The target was a transposase family protein from Porphyromonas gingivalis.

Target sequence: MQLNSVYLYLISSDLTNTLAAIKLFMENIFQILSTVPDHRRGNHLIYPIDYLLLISFSGIMSVFTTWSDFELYAQLHEEDLKMLYKRLAKRELMNYTPSHDTFSYCFRGLDPKAFQEVFKSWLLTV

Starting antibody Fv: VH: QITLKESGPTLVKPTQTLTLTCTFSGFSLSTSFVDVSWIRQPPGKALEWLASIFWNDRKSYNPSLKSRLTVTKDTSKNQVVLTMTNMDPVDTATYYCARLLFGLLAYWGQGTLVTVSS VL: DIQMTQSPSSLSTSVGDRVTITCRASQDIEYFVAWYQQKPGKAPKLLIYDADSLQSGVASRFSGSGSGTDFTFTISSLQPEDVATYFCQQIIILPLTFGQGTKLEIK

Predicted complex (target, then binder):
Amino acid sequence: MQLNSVYLYLISSDLTNTLAAIKLFMENIFQILSTVPDHRRGNHLIYPIDYLLLISFSGIMSVFTTWSDFELYAQLHEEDLKMLYKRLAKRELMNYTPSHDTFSYCFRGLDPKAFQEVFKSWLLTV
Amino acid sequence: QITLKESGPTLVKPTQTLTLTCTFSGFSLSTSFVDVSWIRQPPGKALEWLASIFWNDRKSYNPSLKSRLTVTKDTSKNQVVLTMTNMDPVDTATYYCARLLFGLLAYWGQGTLVTVSS
Amino acid sequence: DIQMTQSPSSLSTSVGDRVTITCRASQDIEYFVAWYQQKPGKAPKLLIYDADSLQSGVASRFSGSGSGTDFTFTISSLQPEDVATYFCQQIIILPLTFGQGTKLEIK
């Protein structure tokens, strides 16, 4: 099942009639994304993995699929991402526009099993 | 930067249909999770929500006005269009389009005053 | 529908004073409230969301608090450019509903 097809299936429900339901839905997805372990090493990661995953998820839902696309997506939607991340994660970042290298580095070492569990959990809560 | 701008007639006669267009700049309706709301404000009075159109093309309308309202999206023109039938002098207000983000109206157009008068 | 009741309807105070505006929801809306500033002839500007979160680019003298049904908006030290109408909005359910506004003046 392509991500666009899952997305279209989800939006065919009456979730849009209740703003709280929409927000709770986004909180559920983000909560699941936040369980993905950050494999990267270092003391000064500017972009937490939950933020990079949020951009990637939002970008895929907007038909963006490459690391350069996610960089572009973040640049185009910087103000939206600031607000959305603060609402979801309850914290602010120093920067909101990662480079494509940040995405490729993060996803190169991402645990596929952890990521699969995120999608399985998300699909079961639909 | 994302901007919204309302356009349409500023004077409408009673019983006529009002059509307002919200045009987006710096953002694409076809590639983004974009929800749009129309809100009006009669002079000196509170804001009143009219309608929303969501990223999935679903629509919601103020129940008190539902029979008079239609909202549509034209992604090829990067526009959202509001139609309100059977206008009356009490519908005189400034009409805004605003970007809806999970209940928040974070980005507003400048507004357009529509006067309904014989 | 959720009604938002705001008080006071108008307020006149001095530069440097603390300003407090309250908003009551007709039912429990948790923290799902936003506060807006509107100057004459201008569109509303979002200041506070989710009861206490400051919008990007908004001065730190603005703050919000509360949960459930009772919410407070505060300007810690009034500035001349803060002359405006302020109103709350519940952000939990459609239809979106707004407080009637508080007109803030300096005198």

All structures and binding changes described here were computed, not measured in the lab.

In trial 1, once heavy F54S was introduced (numbering runs sequentially along each chain), the binder was predicted to bind about as before. The starting design had no reliably modelled pose, so the role of this CDR-H2 phenylalanine could not be read, and the serine found no consistent partner. The starting design remained the reference, meaning the best design so far.

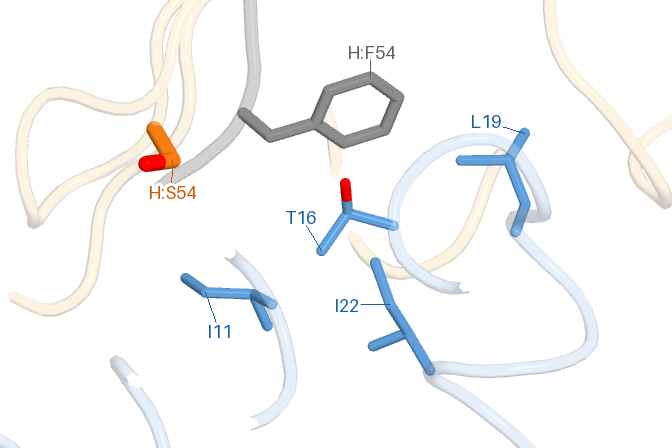
Heavy F54S is shown with the old side chain in gray, the new one in orange, and target Ile11, Thr16, Leu19 and Ile22 in blue. These views use one predicted model apiece and draw its polar contacts as dashes; the text goes by what most predictions agree on, which may be fewer bonds.

With light L54Q in place in trial 2, predicted binding was about the same as for the reference. A polar amide replaced a hydrophobic side chain in CDR-L2, but the binder's placement stayed uncertain, leaving no contacts to interpret. The mutation was not kept.

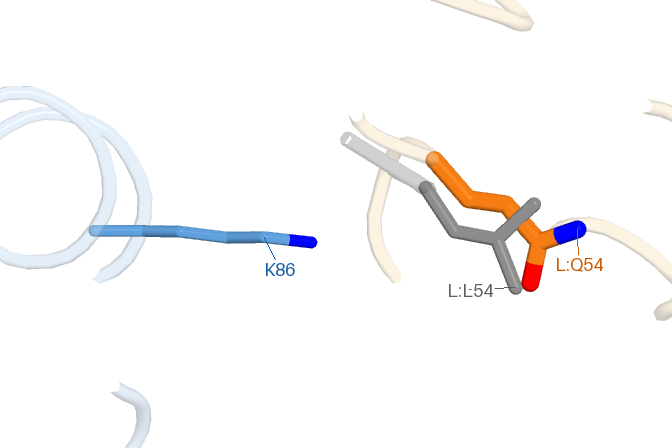
Light L54Q is shown with target Lys86.

In trial 3, the heavy R58L + light D50Y substitutions reduced predicted affinity. Each removed a charge, one from CDR-H2 and one from CDR-L2. Neither design docked convincingly, and the loss could not be assigned to either mutation. Both were dropped.

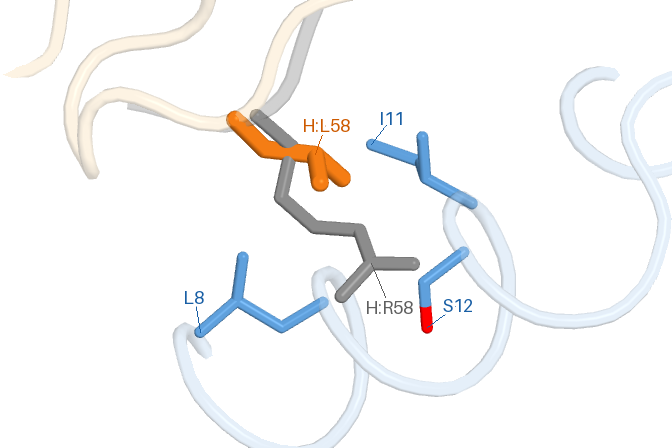
Heavy R58L is shown with target Leu8, Ile11 and Ser12, with the old binder laid onto the new pose.

For heavy L101F + light I92V, in trial 4, computed binding was higher. A well-defined pose now appeared. Heavy Phe101 in CDR-H3 lay against target Asp80, Met83 and Leu84, a partly hydrophobic stretch of helix suited to a broad ring. Light Val92 in CDR-L3 touched target Ala20 and made backbone-to-backbone hydrogen bonds with target Leu19 and Ala20. This trial could not divide the credit, and the double mutant became the reference.

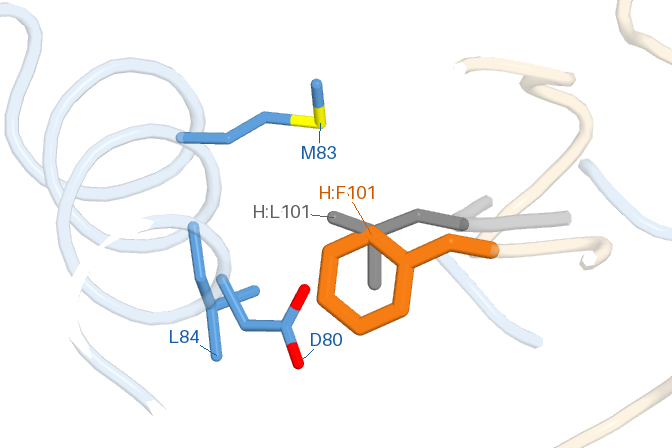
Heavy L101F is shown with target Asp80, Met83 and Leu84.

Once light L96Y was introduced in trial 5, the binder was predicted to hold the target more loosely. The CDR-L3 leucine had rested against target Leu19, and with tyrosine the pose became uncertain. A larger ring with a polar tip may have fitted that hydrophobic contact poorly. The leucine stayed.

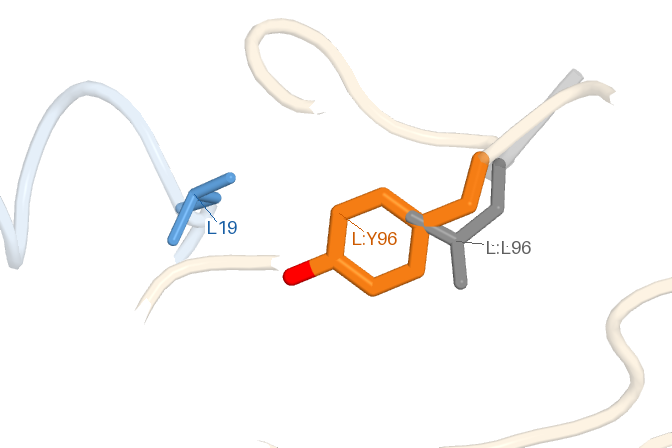
Light L96Y is shown with target Leu19.

With heavy F33S in place in trial 6, modelled binding was weaker than for the reference. Heavy Phe33 in CDR-H1 had covered target Met61 and Ser62, whereas the serine variant had no dependable pose. Serine probably offered the methionine too little nonpolar surface. The phenylalanine was retained.

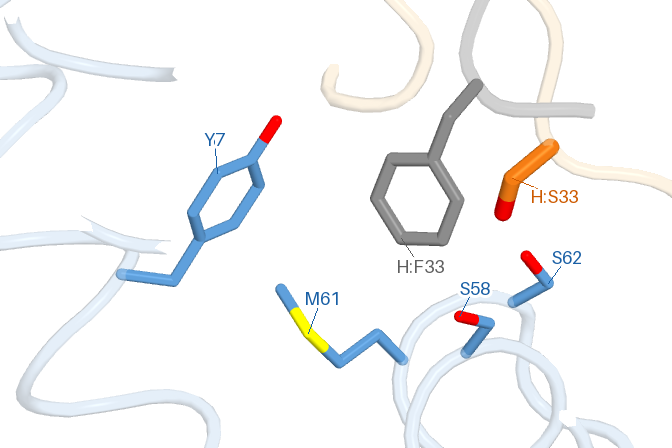
Heavy F33S is shown with target Tyr7, Ser58, Met61 and Ser62.

The light L54P substitution in trial 7 lowered predicted affinity. In the reference, the backbone of light Leu54 hydrogen-bonded to target Lys86; with proline, the binder could not be placed reliably. Proline restricts backbone geometry and lacks an amide hydrogen, so it may have distorted this part of CDR-L2. It was discarded.

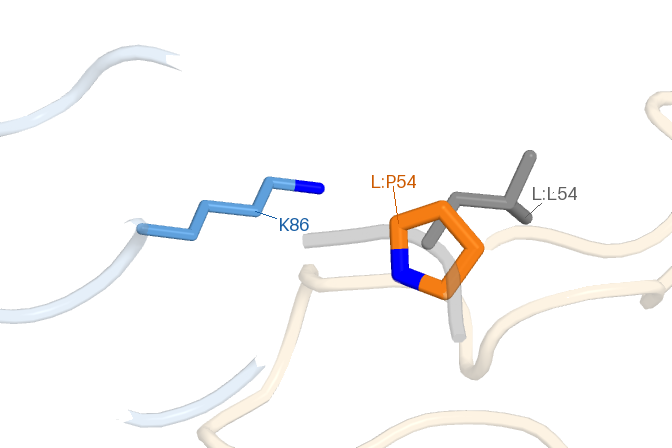
Light L54P is shown with target Lys86.

For light L54Y, in trial 8, predicted binding was lower. The pose again became uncertain, although tyrosine could in principle keep the backbone bond to target Lys86, so that contact alone did not explain the result. Perhaps leucine supported the loop's shape, a role the neutral glutamine trial could have missed because there was then no settled pose to disturb. The reference was unchanged.

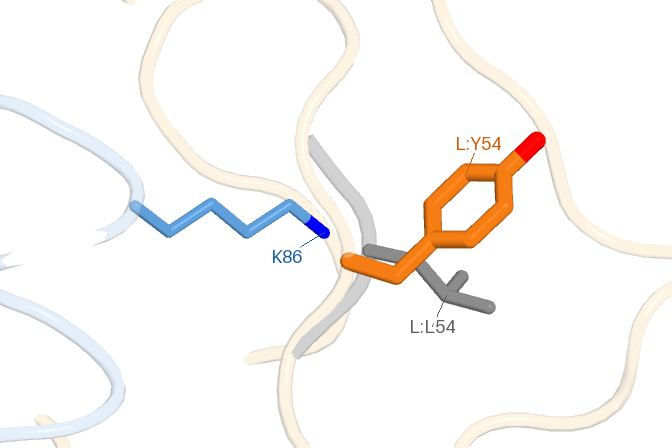
Light L54Y is shown with target Lys86, with the variant laid onto the earlier design's pose.

In trial 9, once it carried light I91T, the binder was predicted to bind far more loosely. Light Ile91 in CDR-L3 had only grazed target Leu19, Ala20 and Arg87, yet the threonine variant lost its defined pose. Such faint contacts did not account for so large a drop; the isoleucine may have helped brace the neighbouring loops. It stayed in the design.

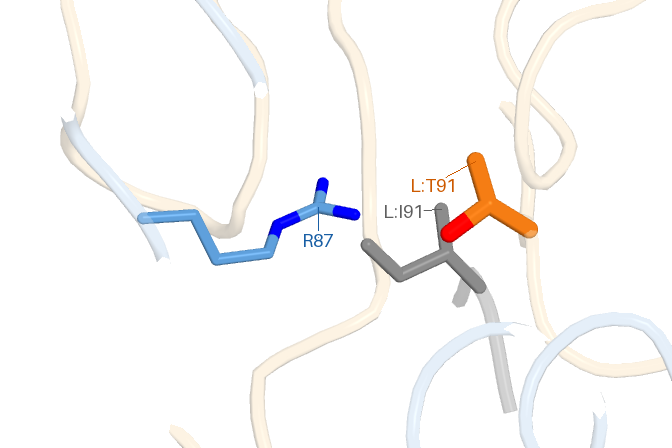
Light I91T is shown with target Arg87.

With heavy W55F + heavy Y107N in place in trial 10, computed binding roughly matched the reference. In CDR-H2, heavy Trp55 had contacted target Tyr7 and Ile11, and phenylalanine contacted target Tyr7 and Leu8. In CDR-H3, heavy Tyr107 had brushed target Glu79 and Asp80, while asparagine made no lasting contact. Elsewhere, light Ser56 gained a hydrogen bond to target Glu79, and light Val92 lost its packing against target Ala20. These exchanges may have balanced out, and neither mutation was carried forward.

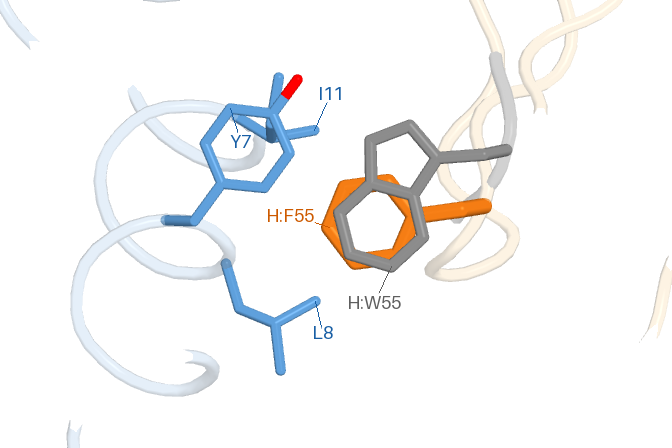
Heavy W55F is shown with target Tyr7, Leu8 and Ile11.

The light D50E substitution in trial 11 sharply reduced predicted affinity. Light Asp50 had sat against target Arg87 and formed a salt bridge with it, while glutamate left the pose unresolved. Glutamate keeps the charge but adds a methylene, which suggested that this site depended on side-chain length. The aspartate was kept.

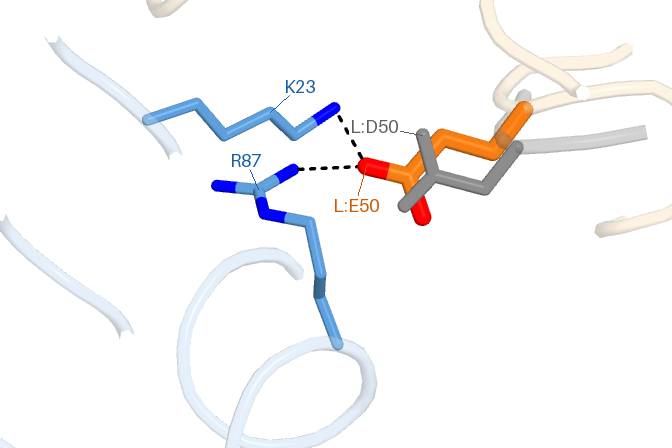
Light D50E is shown with target Lys23 and Arg87.

For heavy S32A, in trial 12, modelled binding was higher. The CDR-H1 serine had made only glancing contact with target His77. With alanine the pose shifted, and the residue met target Met61 while its backbone hydrogen-bonded to target Ser62. Heavy Thr31 now reached target His77, and heavy Phe33 gained target Ile22 and Met26. Removing the hydroxyl plausibly let the loop settle onto this hydrophobic surface. This variant became the reference.

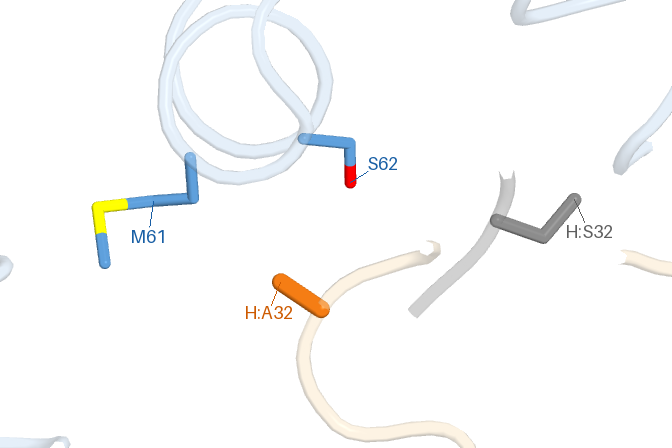
Heavy S32A is shown with target Met61 and Ser62, with the old binder laid onto the new pose.

Once heavy F101L + light Y31D were introduced in trial 13, the binder was expected to bind more loosely. Heavy Phe101 had pressed against target Asp80 and Leu84, whereas leucine met target Met83. In CDR-L1, light Tyr31 had hydrogen-bonded to target Lys23 and Glu27, but the shorter aspartate scarcely reached the lysine. Heavy Phe33 also lost target Ile22 and Met26, and heavy Asn56 lost target Ile11, though heavy Ala32 gained packing against target Ser62. Either mutation could have been responsible, and both were dropped.

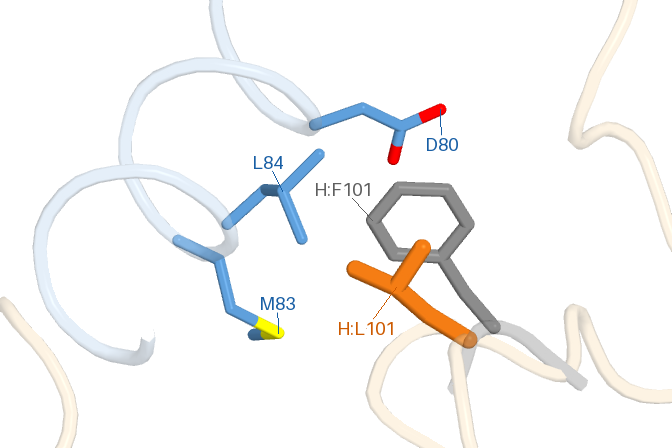
Heavy F101L is shown with target Asp80, Met83 and Leu84.

With light F32L in place in trial 14, predicted binding was stronger than for the reference. The CDR-L1 phenylalanine had touched target Ala20, Lys23 and Leu24, and leucine kept only the lysine contact. The contacts did not explain the gain, although a smaller side chain may have sat more comfortably against this helix. The mutation joined the reference.

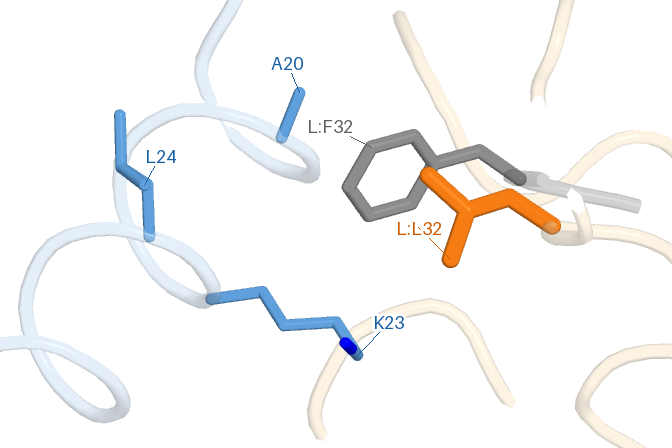
Light F32L is shown with target Ala20, Lys23 and Leu24.

In trial 15, the heavy F101L substitution, made alone, greatly reduced predicted affinity. Leucine kept the contact with target Asp80 but lost target Leu84. Heavy Phe33 lost target Ile22, and heavy Arg58 lost a hydrogen bond to the backbone of target Ser12. New contacts from heavy Thr31 to target Tyr73 and heavy Ala32 to target Ser62 apparently did not compensate. This isolated the value of the ring, which probably steadied the wider interface, and heavy Phe101 stayed.

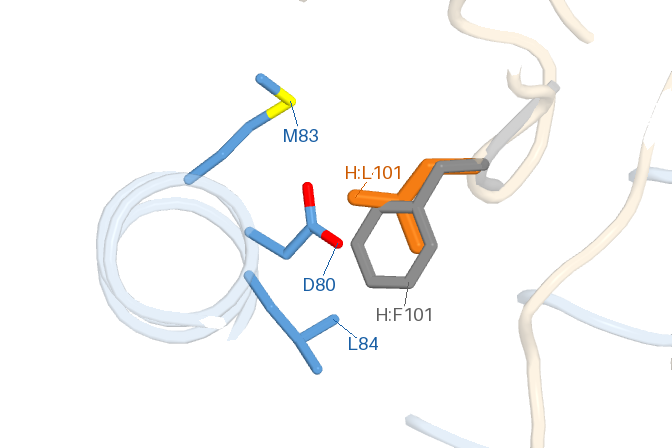
Heavy F101L is shown beside target Asp80, Met83 and Leu84.

For light L94E, in trial 16, computed binding was higher. The CDR-L3 leucine had contacted target Leu19. Glutamate kept that contact, added packing and a backbone hydrogen bond with target Asn17, and hydrogen-bonded to the backbone of target Thr18. Its carbon stem and polar tip seemed to suit this junction of loop and helix. Heavy Phe54 gained target Ile22, and heavy Arg58 traded its bond to target Ser12 for packing against target Thr18. Light Tyr31 moved a hydrogen bond from target Lys23 to Lys90, and light Leu32 lost target Lys23. The mutation was kept.

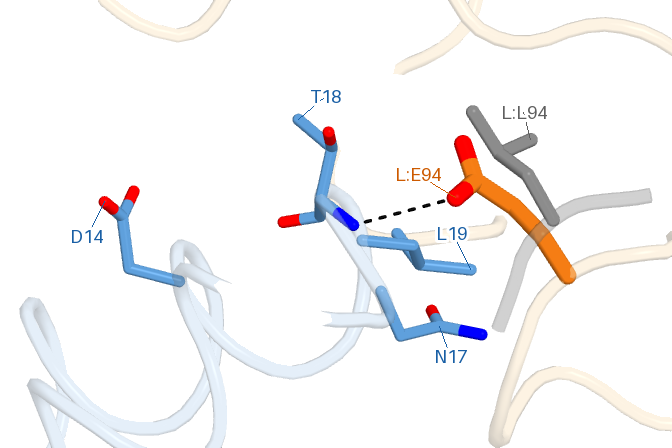
Light L94E is shown with target Asp14, Asn17, Thr18 and Leu19.

The best design overall carried heavy S32A + heavy L101F + light F32L + light I92V + light L94E. It had a confidently modelled interface and was predicted to bind far better than the start.

Final sequence: VH: QITLKESGPTLVKPTQTLTLTCTFSGFSLSTAFVDVSWIRQPPGKALEWLASIFWNDRKSYNPSLKSRLTVTKDTSKNQVVLTMTNMDPVDTATYYCARLFFGLLAYWGQGTLVTVSS VL: DIQMTQSPSSLSTSVGDRVTITCRASQDIEYLVAWYQQKPGKAPKLLIYDADSLQSGVASRFSGSGSGTDFTFTISSLQPEDVATYFCQQIVIEPLTFGQGTKLEIK

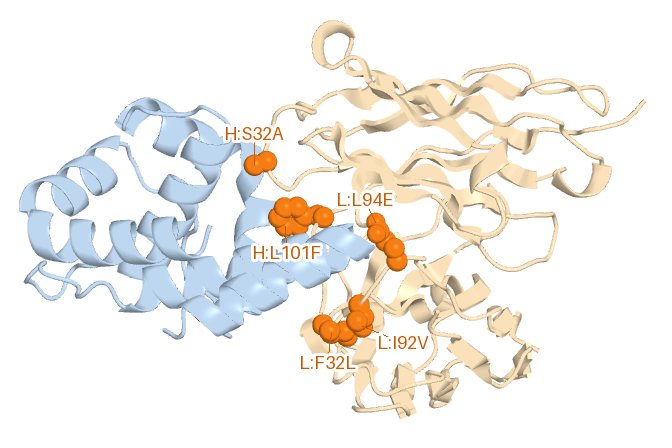
The whole final complex is shown with the target in pale blue, the binder in pale orange, and side chains that differ from the start as orange spheres.

Against this target, the predictions favored aromatic rings on two hydrophobic patches: heavy Phe101 by target Met83 and Leu84, and heavy Phe33 on target Ile22, Phe25, Met26 and Met61, with a small nonpolar heavy Ala32 alongside. Heavy Phe102 spanned both patches, though it was never varied. Among polar contacts, they favored the short light Asp50 opposite target Arg87, and light Glu94 by target Asn17 and Thr18. They also preferred aliphatic side chains at light Leu32, Leu54, Ile91 and Leu96. The changes to avoid, as modelled, were shrinking heavy Phe33 or Phe101, lengthening light Asp50, making light Ile91 smaller and polar, and placing tyrosine at light 54 or 96 or proline at light 54.